# Shaping a nanobody against 3-dehydroquinate dehydratase

An arginine on a loop, beside two alanine-rich helices, marked the binding site on this target, 3-dehydroquinate dehydratase from Rhodobacterales. All structures and outcomes here were computed, and none was tested in the laboratory.

Target sequence: MLAFFSTEGRGAADALIAGVAERLRAEGVRLAGAVQRNIDRPDRARCDMVLEVLDGTGTIPISQNLGAMATACRLDPRGLERAVGLAAAAVARADVDLLIVNKFGKQEAEGRGFRPVIGEAMAAGLPVLTTVNTENRAAFLAFSEGIAEELPPDPDRILAWCRAAVGRATG

Starting nanobody: QLQLVESGGGLVQAGGSLRLSCTASGSTFAMGWFRQGPGKEREFVAVIFIASGNIYYVDSVKGRFTISRDNAKNTLYLQMNSLKSEDTAVYYCAATSADRSDRRLYWGKGTRVTVSS

Modelled complex:
């Protein structure tokens, strides 16, 4: 079982999927994967990108701090790889109910990042929720081969899907 | 029931190498290694997904530890190079069954690795 949603505008999908993860964890759903939180820096022109690892490990920075000379927020692939490894370990354990991958982005479109972990989760019968933006939609649809369900970007509808998918997988 | 038998632990000087092995009694979906250092919780080290061959490591061992497998013997190896004192732990083999109706995580008894300075 694989579902995704999209939003218009940057950051909205990150906030929505993070809110979904928070509510599910509060309901006792055992989560694997990660959600992104961007930390605004009012004293700087750049953002800090952080992944919250949903197994309870904590947060992992995924942006590079290039010092005062840099004005762009750049992905640090080492942080992403750490989060991917933790998600893979969680998928390998029999004790998680749902994999949440904050986005199927450029790394995933190119066959890296969380993409192979999504494949392992699906092979294990573990439900997966992710987000997809316009730029990566074609790559995602090719990867999912028509089995992915598109959800409206509505927290209640996304939560309903997650609860149903977890119930089917466990029972 | 899936049974796991590991071996290869011991005492080694910092900078040295050890190779751990784990043999599974049946078909596995994933096999891997966890470790528990003194006064610490058990932590993930490495995993391989058997069908895909995909391998993942915890960041602190990446580049130093290598997982490999002998398919004919159903045996997983962990080659540990450039060992550090913080690698001192009991190392546990863990696996999940290829039978999707069996969702338990199985553990070996553990093998002790001590890295001396």
């Amino acid at each position: 079982m694989l579902a995704f949603f999209s939003t218009e505008g940057r950051g909205a999908a990150d906030a929505l999927i993070a809110g979904v993860a928070e509510r599910l964890r509060a309901e006792g759903v055992r989560l694997a994967g990660a959600v992104q939180r961007n930390i605004d820096r009012p004293d700087r022109a750049r953002c800090d990108m952080v992944l919250e690892v949903l197994d309870g490990t904590g947060t992992i920075p995924i942006s590079q701090n290039l010092g005062a000379m840099a004005t762009a927020c750049r992905l640090d692939p080492r942080g992403l790889e750490r989060a991917v490894g933790l998600a893979a370990a969680a998928v390998a354990r029999a004790d998680v109910d749902l994999l949440i991958v904050n986005k199927f982005g450029k790394q995933e479109a190119e066959g890296r990042g969380f993409r192979p972990v999504i494949g392992e989760a699906m092979a294990a019968g573990l439900p997966v929720l992710t987000t997809v933006n316009t730029e990566n939609r074609a790559a995602f649809l090719a990867f999912s081969e028509g089995i992915a369900e598109e959800l409206p970007p509505d927290p209640d509808r996304i939560l309903a899907w997650c609860r149903a998918a977890v119930g089917r997988a466990t029972g | 029931q899936l049974q796991l038998v590991e071996s290869g632990g011991g005492l080694v000087q910092a900078g040295g190498s050890l190779r751990l092995s784990c043999t599974a009694s049946g078909s596995t979906f994933a096999m891997g290694w966890f470790r528990q250092g003194p006064g610490k919780e058990r932590e993930f080290v490495a995993v391989i997904f058997i069908a895909s061959g995909n391998i993942y490591y915890v960041d602190s061992v990446k580049g130093r530890f290598t997982i490999s497998r002998d398919n004919a013997k159903n045996t997983l190896y962990l080659q540990m190079n450039s060992l550090k004192s913080e690698d001192t732990a009991v190392y546990y083999c863990a696996a999940t069954s290829a039978d999707r109706s069996d969702r338990r995580l199985y553990w070996g008894k553990g093998t002790r690795v001590t890295v001396s300075s």

Residues are numbered sequentially along each chain, without an antibody scheme. In the starting model, binder Phe49 and Tyr56 covered the helices, binder Ser52 and Asn54 hydrogen-bonded to target Glu120, and binder Phe34, Thr96 and Leu105 lay against the target's loop arginine, Arg93. Each variant was made from the incumbent, the best design up to that point.

1. According to the prediction, the Leu105 to Arg variant bound far worse than the incumbent. The leucine had rested against target Arg93, whereas the variant could not be placed reliably. Repulsion between the two arginines was a plausible cause.

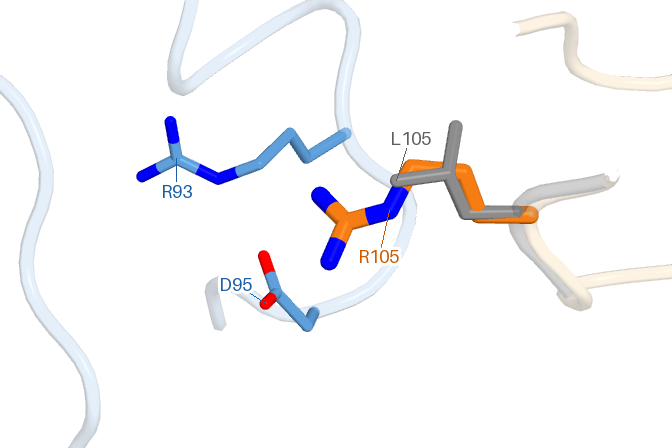
Leu105 to Arg, overlaid on the earlier pose near target Arg93 and Asp95, with the old side chain gray, the new one orange and target residues blue. Each close-up shows one of several predicted models, with close polar atoms joined by dashes; the text follows the consensus of the predictions, so the two can differ.

2. With Thr96 to Asp, the modelled interface was likely far worse than the incumbent's. The threonine had touched target Arg93 and hydrogen-bonded to the backbone of target Ala92, and no dependable pose remained. A charged aspartate cannot replace a hydroxyl as a hydrogen-bond donor, which may have mattered.

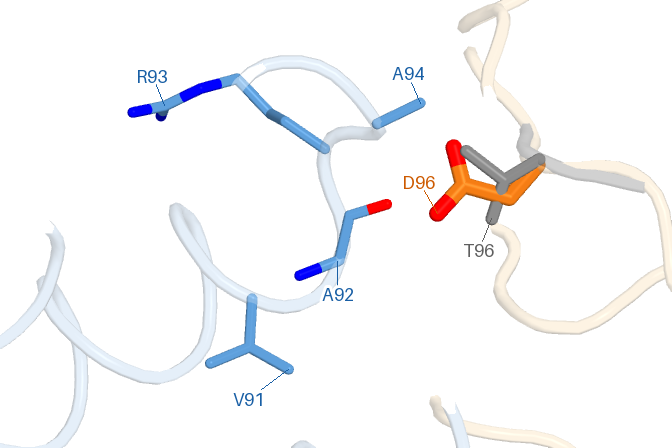
Thr96 to Asp, overlaid on the earlier pose near target Val91, Ala92, Arg93 and Ala94.

3. Ser52 to Arg was worth a look because it impaired predicted binding. The serine's hydrogen bond to target Glu120 gave way to a salt bridge, with packing against that residue and target Gly119. Binder Arg103 also gained a hydrogen bond to the backbone of target Ala124. These apparently favorable contacts did not explain the loss.

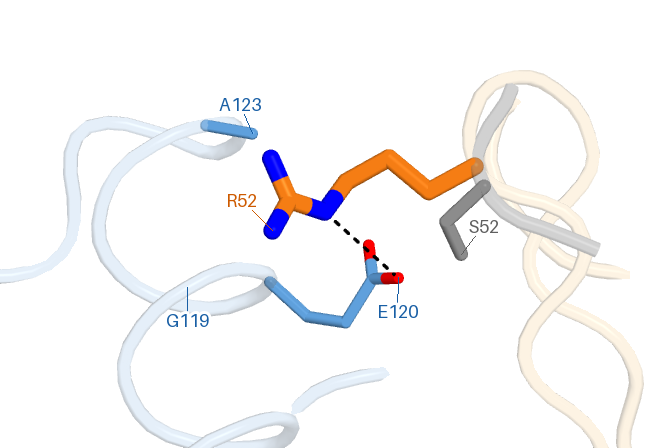
Ser52 to Arg, with target Gly119, Glu120 and Ala123.

4. The Ser52 to His variant was predicted to bind better than the incumbent, and replaced it. Histidine kept the hydrogen bond to target Glu120 and also lay against that residue. Its ring probably added useful surface while preserving the polar contact.

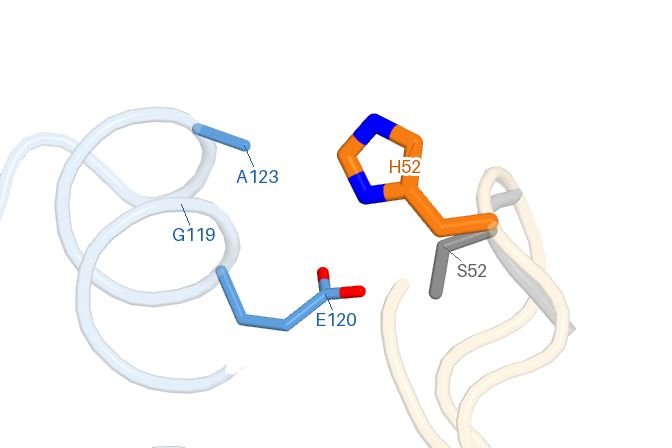
Ser52 to His, with target Gly119, Glu120 and Ala123.

5. For Phe49 to Trp, the computed interface was likely much poorer than the incumbent's. Phenylalanine had nestled among target Ala88, Val91, Ala92 and Glu120, but tryptophan left the pose uncertain. The larger ring may not have fitted so close to the helices.

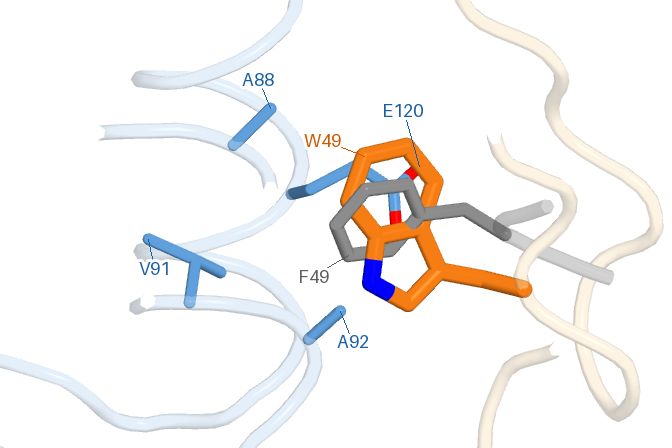
Phe49 to Trp, with target Ala88, Val91, Ala92 and Glu120.

6. Thr96 to Val deserved attention because it severely impaired predicted binding. No convincing complex emerged. Valine resembles threonine in shape but lacks its hydroxyl, so this result, together with the aspartate variant, suggested that the hydrogen bond to the backbone of target Ala92 was important.

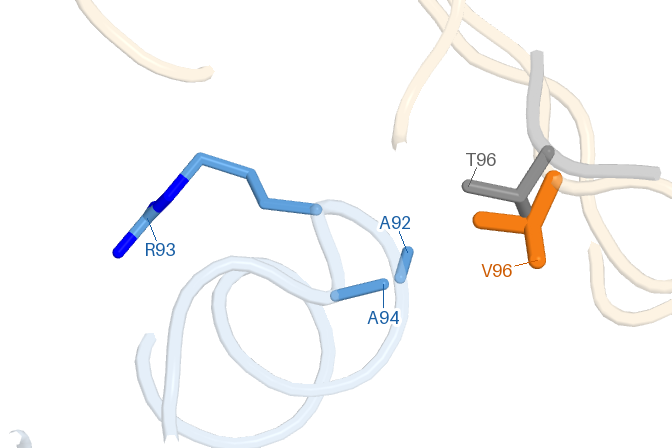
Thr96 to Val, with target Ala92, Arg93 and Ala94.

7. According to the prediction, Phe49 to Asn bound far worse than the incumbent. The model lost its well-defined pose. A small polar amide presumably could not replace the ring's hydrophobic contact with target Ala88, Val91 and Ala92.

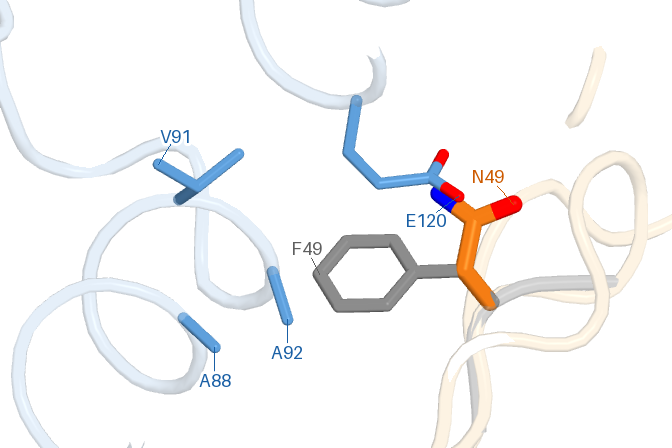
Phe49 to Asn, overlaid on the earlier pose near target Ala88, Val91, Ala92 and Glu120.

8. With Leu105 to Asp, the modelled interface was likely better, and the change joined His52 in the incumbent. Like leucine, aspartate lay against target Arg93, but it added a salt bridge there and a hydrogen bond to the backbone of target Ala94. Binder Thr96 now touched Ala94 too, while binder Arg103 hydrogen-bonded to the same residue's backbone and formed a salt bridge with target Asp97. These gains apparently outweighed the nearby like charge of target Asp95 and the lost contact between binder Phe34 and target Arg93.

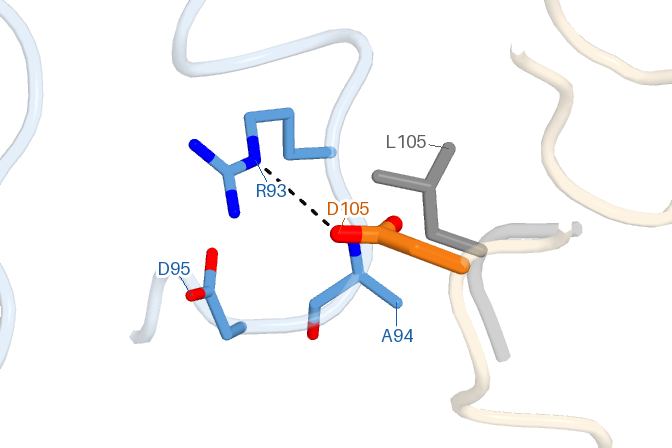
Leu105 to Asp, with target Arg93, Ala94 and Asp95.

9. Ile50 to Val and His52 to Arg were worth a look because together they improved predicted binding, and both were carried forward. Binder position 50 had no lasting contact with the target before or after. Arg52 still lay against target Glu120, but traded histidine's hydrogen bond to it for one to the backbone of target Gly119. Arginine here had fared worse in an earlier background, and neither change could be credited alone.

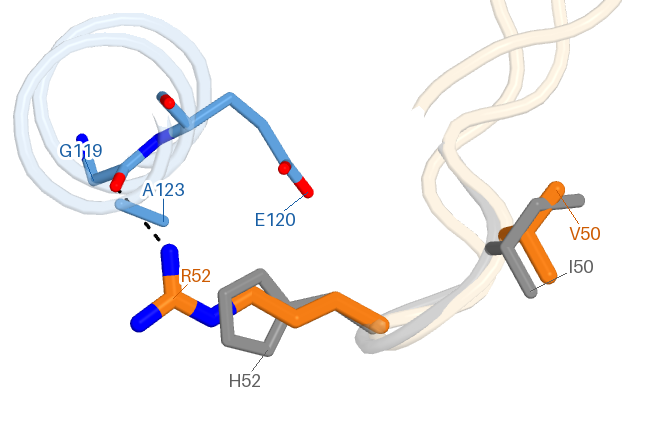
His52 to Arg and Ile50 to Val, with target Gly119, Glu120 and Ala123.

10. The Arg100 to Tyr variant was predicted to bind far worse than the incumbent. The arginine had leaned on target Ala124, and with tyrosine the binder's placement became unreliable. A rigid ring may have been a poor substitute for a long, flexible, charged side chain.

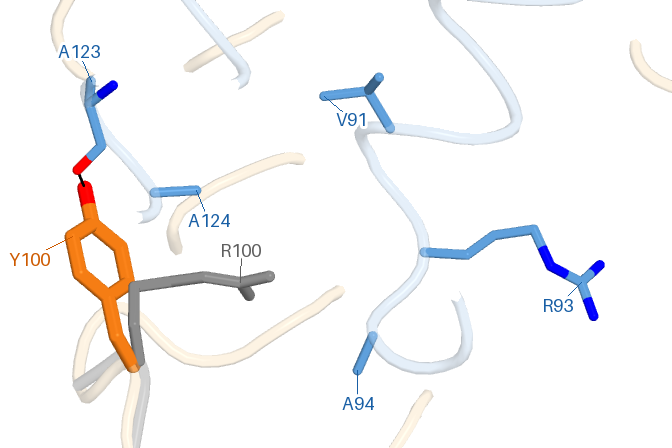
Arg100 to Tyr, with target Val91, Arg93, Ala94, Ala123 and Ala124.

11. For Asp105 to Leu, the computed interface was likely far worse than the incumbent's. Leucine still touched target Arg93, and binder Phe34 regained its contact there, but the salt bridge and backbone hydrogen bond disappeared. Binder Thr96 also lost touch with target Ala94, as did binder Arg100 with target Ala124. This reversal isolated the value of aspartate and suggested that packing alone served this loop less well.

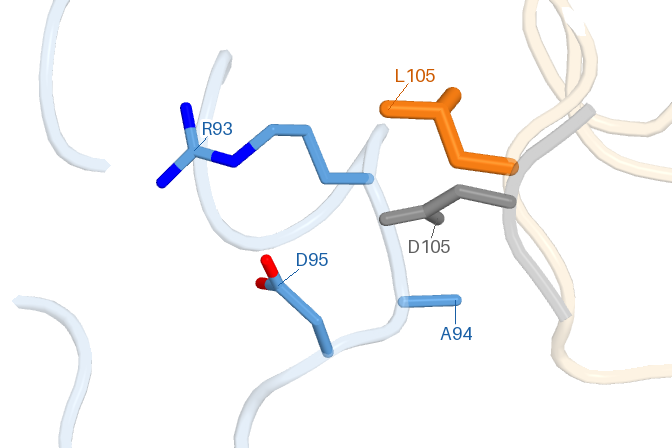
Asp105 to Leu, with target Arg93, Ala94 and Asp95.

12. Thr96 to Asp merited a second look because it sharply impaired predicted binding in this background too. Threonine had hydrogen-bonded to the backbone of target Ala92 and touched target Arg93 and Ala94, whereas aspartate gave no trustworthy pose. The intervening changes had evidently not made the threonine dispensable.

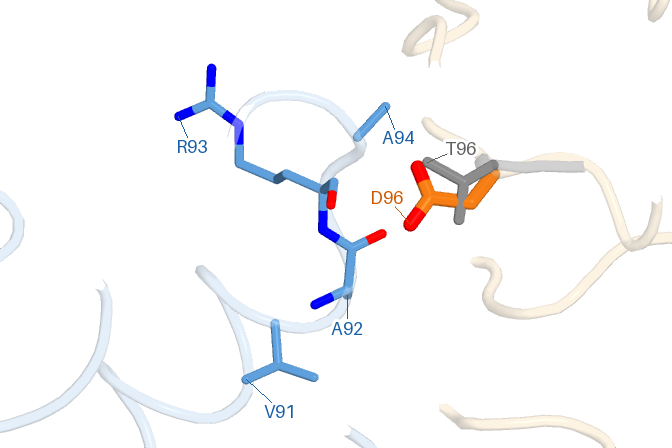
Thr96 to Asp, overlaid on the earlier pose near target Val91, Ala92, Arg93 and Ala94.

13. According to the prediction, Arg104 to Tyr bound far worse than the incumbent. The arginine had only grazed target Ala94, yet the variant could not be positioned with confidence. So faint a contact did not explain so large a loss.

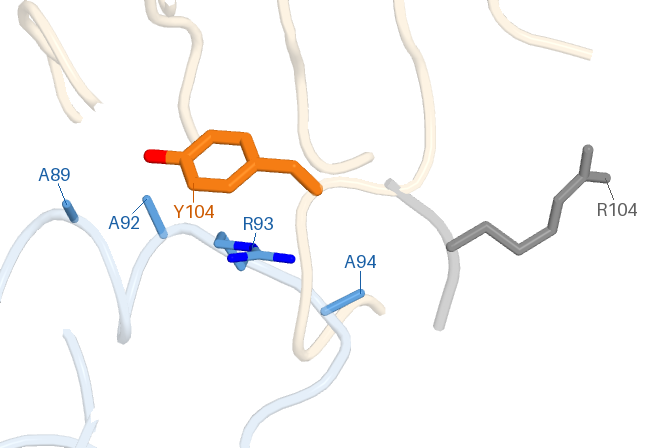
Arg104 to Tyr, overlaid on the earlier pose near target Ala89, Ala92, Arg93 and Ala94.

14. With Arg100 to Leu, the modelled interface was likely much worse than the incumbent's, and the pose was left in doubt. Neither leucine nor tyrosine could stand in for the arginine beside target Ala124, suggesting that its charge or reach mattered beyond simple packing.

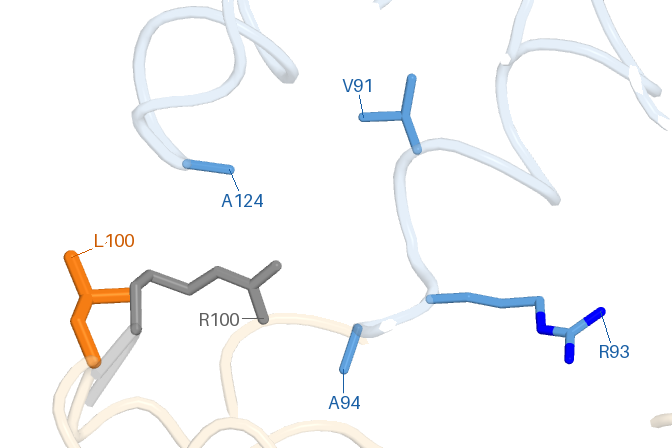
Arg100 to Leu, overlaid on the earlier pose near target Val91, Arg93, Ala94 and Ala124.

15. Phe49 to Val was instructive because it greatly weakened predicted binding. The model found no settled arrangement. Although hydrophobic, valine was probably too short to span target Ala88, Val91, Ala92 and Glu120. Alongside tryptophan and asparagine, it pointed to a need for phenylalanine's particular size and shape.

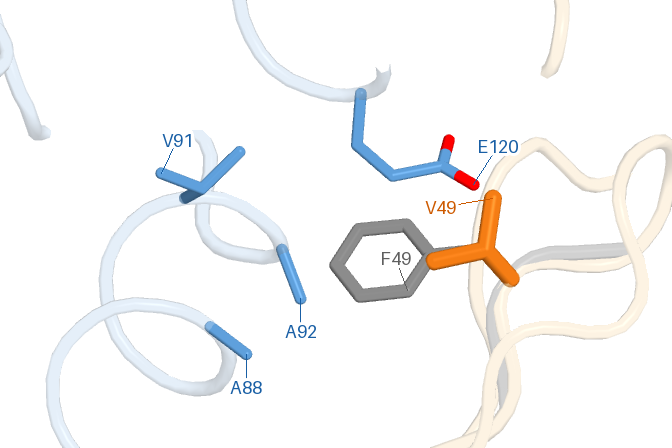
Phe49 to Val, overlaid on the earlier pose near target Ala88, Val91, Ala92 and Glu120.

16. The Phe29 to Asn variant was predicted to bind far worse than the incumbent. The ring had rested on target Ala124, which asparagine merely brushed, and binder Thr96 lost its hydrogen bond to the backbone of target Ala92. The phenylalanine may therefore have both covered the target and steadied other parts of the binder.

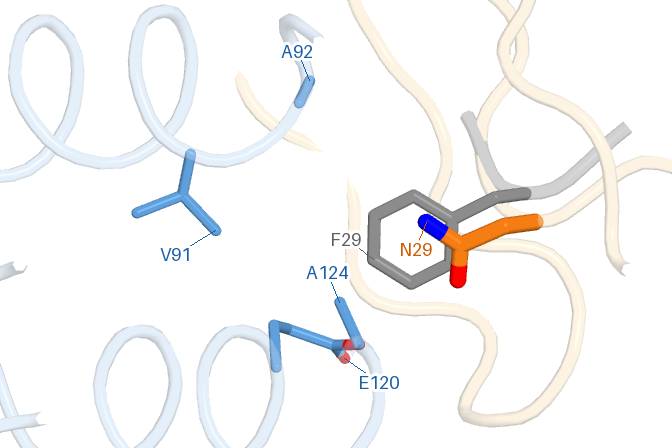
Phe29 to Asn, with target Val91, Ala92, Glu120 and Ala124.

The best design overall was variant 9, which was predicted to bind far better than the starting nanobody. Its net changes were Ile50 to Val, Ser52 to Arg and Leu105 to Asp, and its interface was modelled with confidence.

Final nanobody: QLQLVESGGGLVQAGGSLRLSCTASGSTFAMGWFRQGPGKEREFVAVIFVARGNIYYVDSVKGRFTISRDNAKNTLYLQMNSLKSEDTAVYYCAATSADRSDRRDYWGKGTRVTVSS

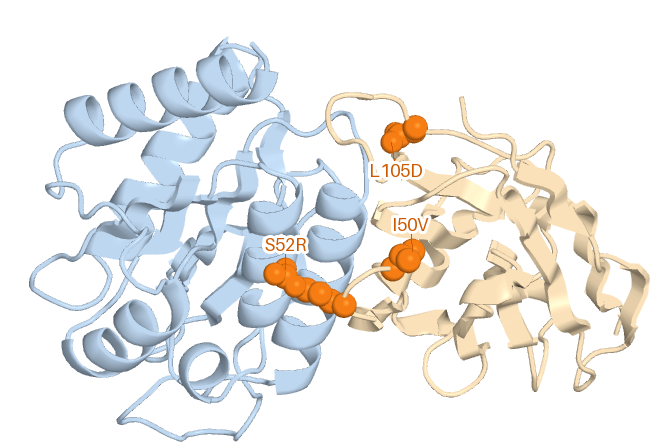
The whole final complex, with the target pale blue, the binder pale orange and side chains that differ from the start as orange spheres.

On the target's helices, the predictions favored closely fitted aromatic rings: binder Phe49 over target Ala88, Val91 and Ala92, and binder Phe29 against target Ala124. Binder Phe44 and Tyr56 extended this cover but were never varied. Beside target Glu120, binder position 52 did well with histidine, while arginine came out ahead only in the company of Val50 and Asp105.

On the target's loop, the predictions favored polar partners: a threonine at binder position 96 for the backbone of target Ala92, and an aspartate at binder position 105 for target Arg93. They also favored keeping binder Arg100 and Arg104, for less clear reasons. The binder changes they argued against were arginine or leucine at 105, loss of the hydroxyl at 96, a small polar residue at 29, and a larger or smaller side chain in place of Phe49.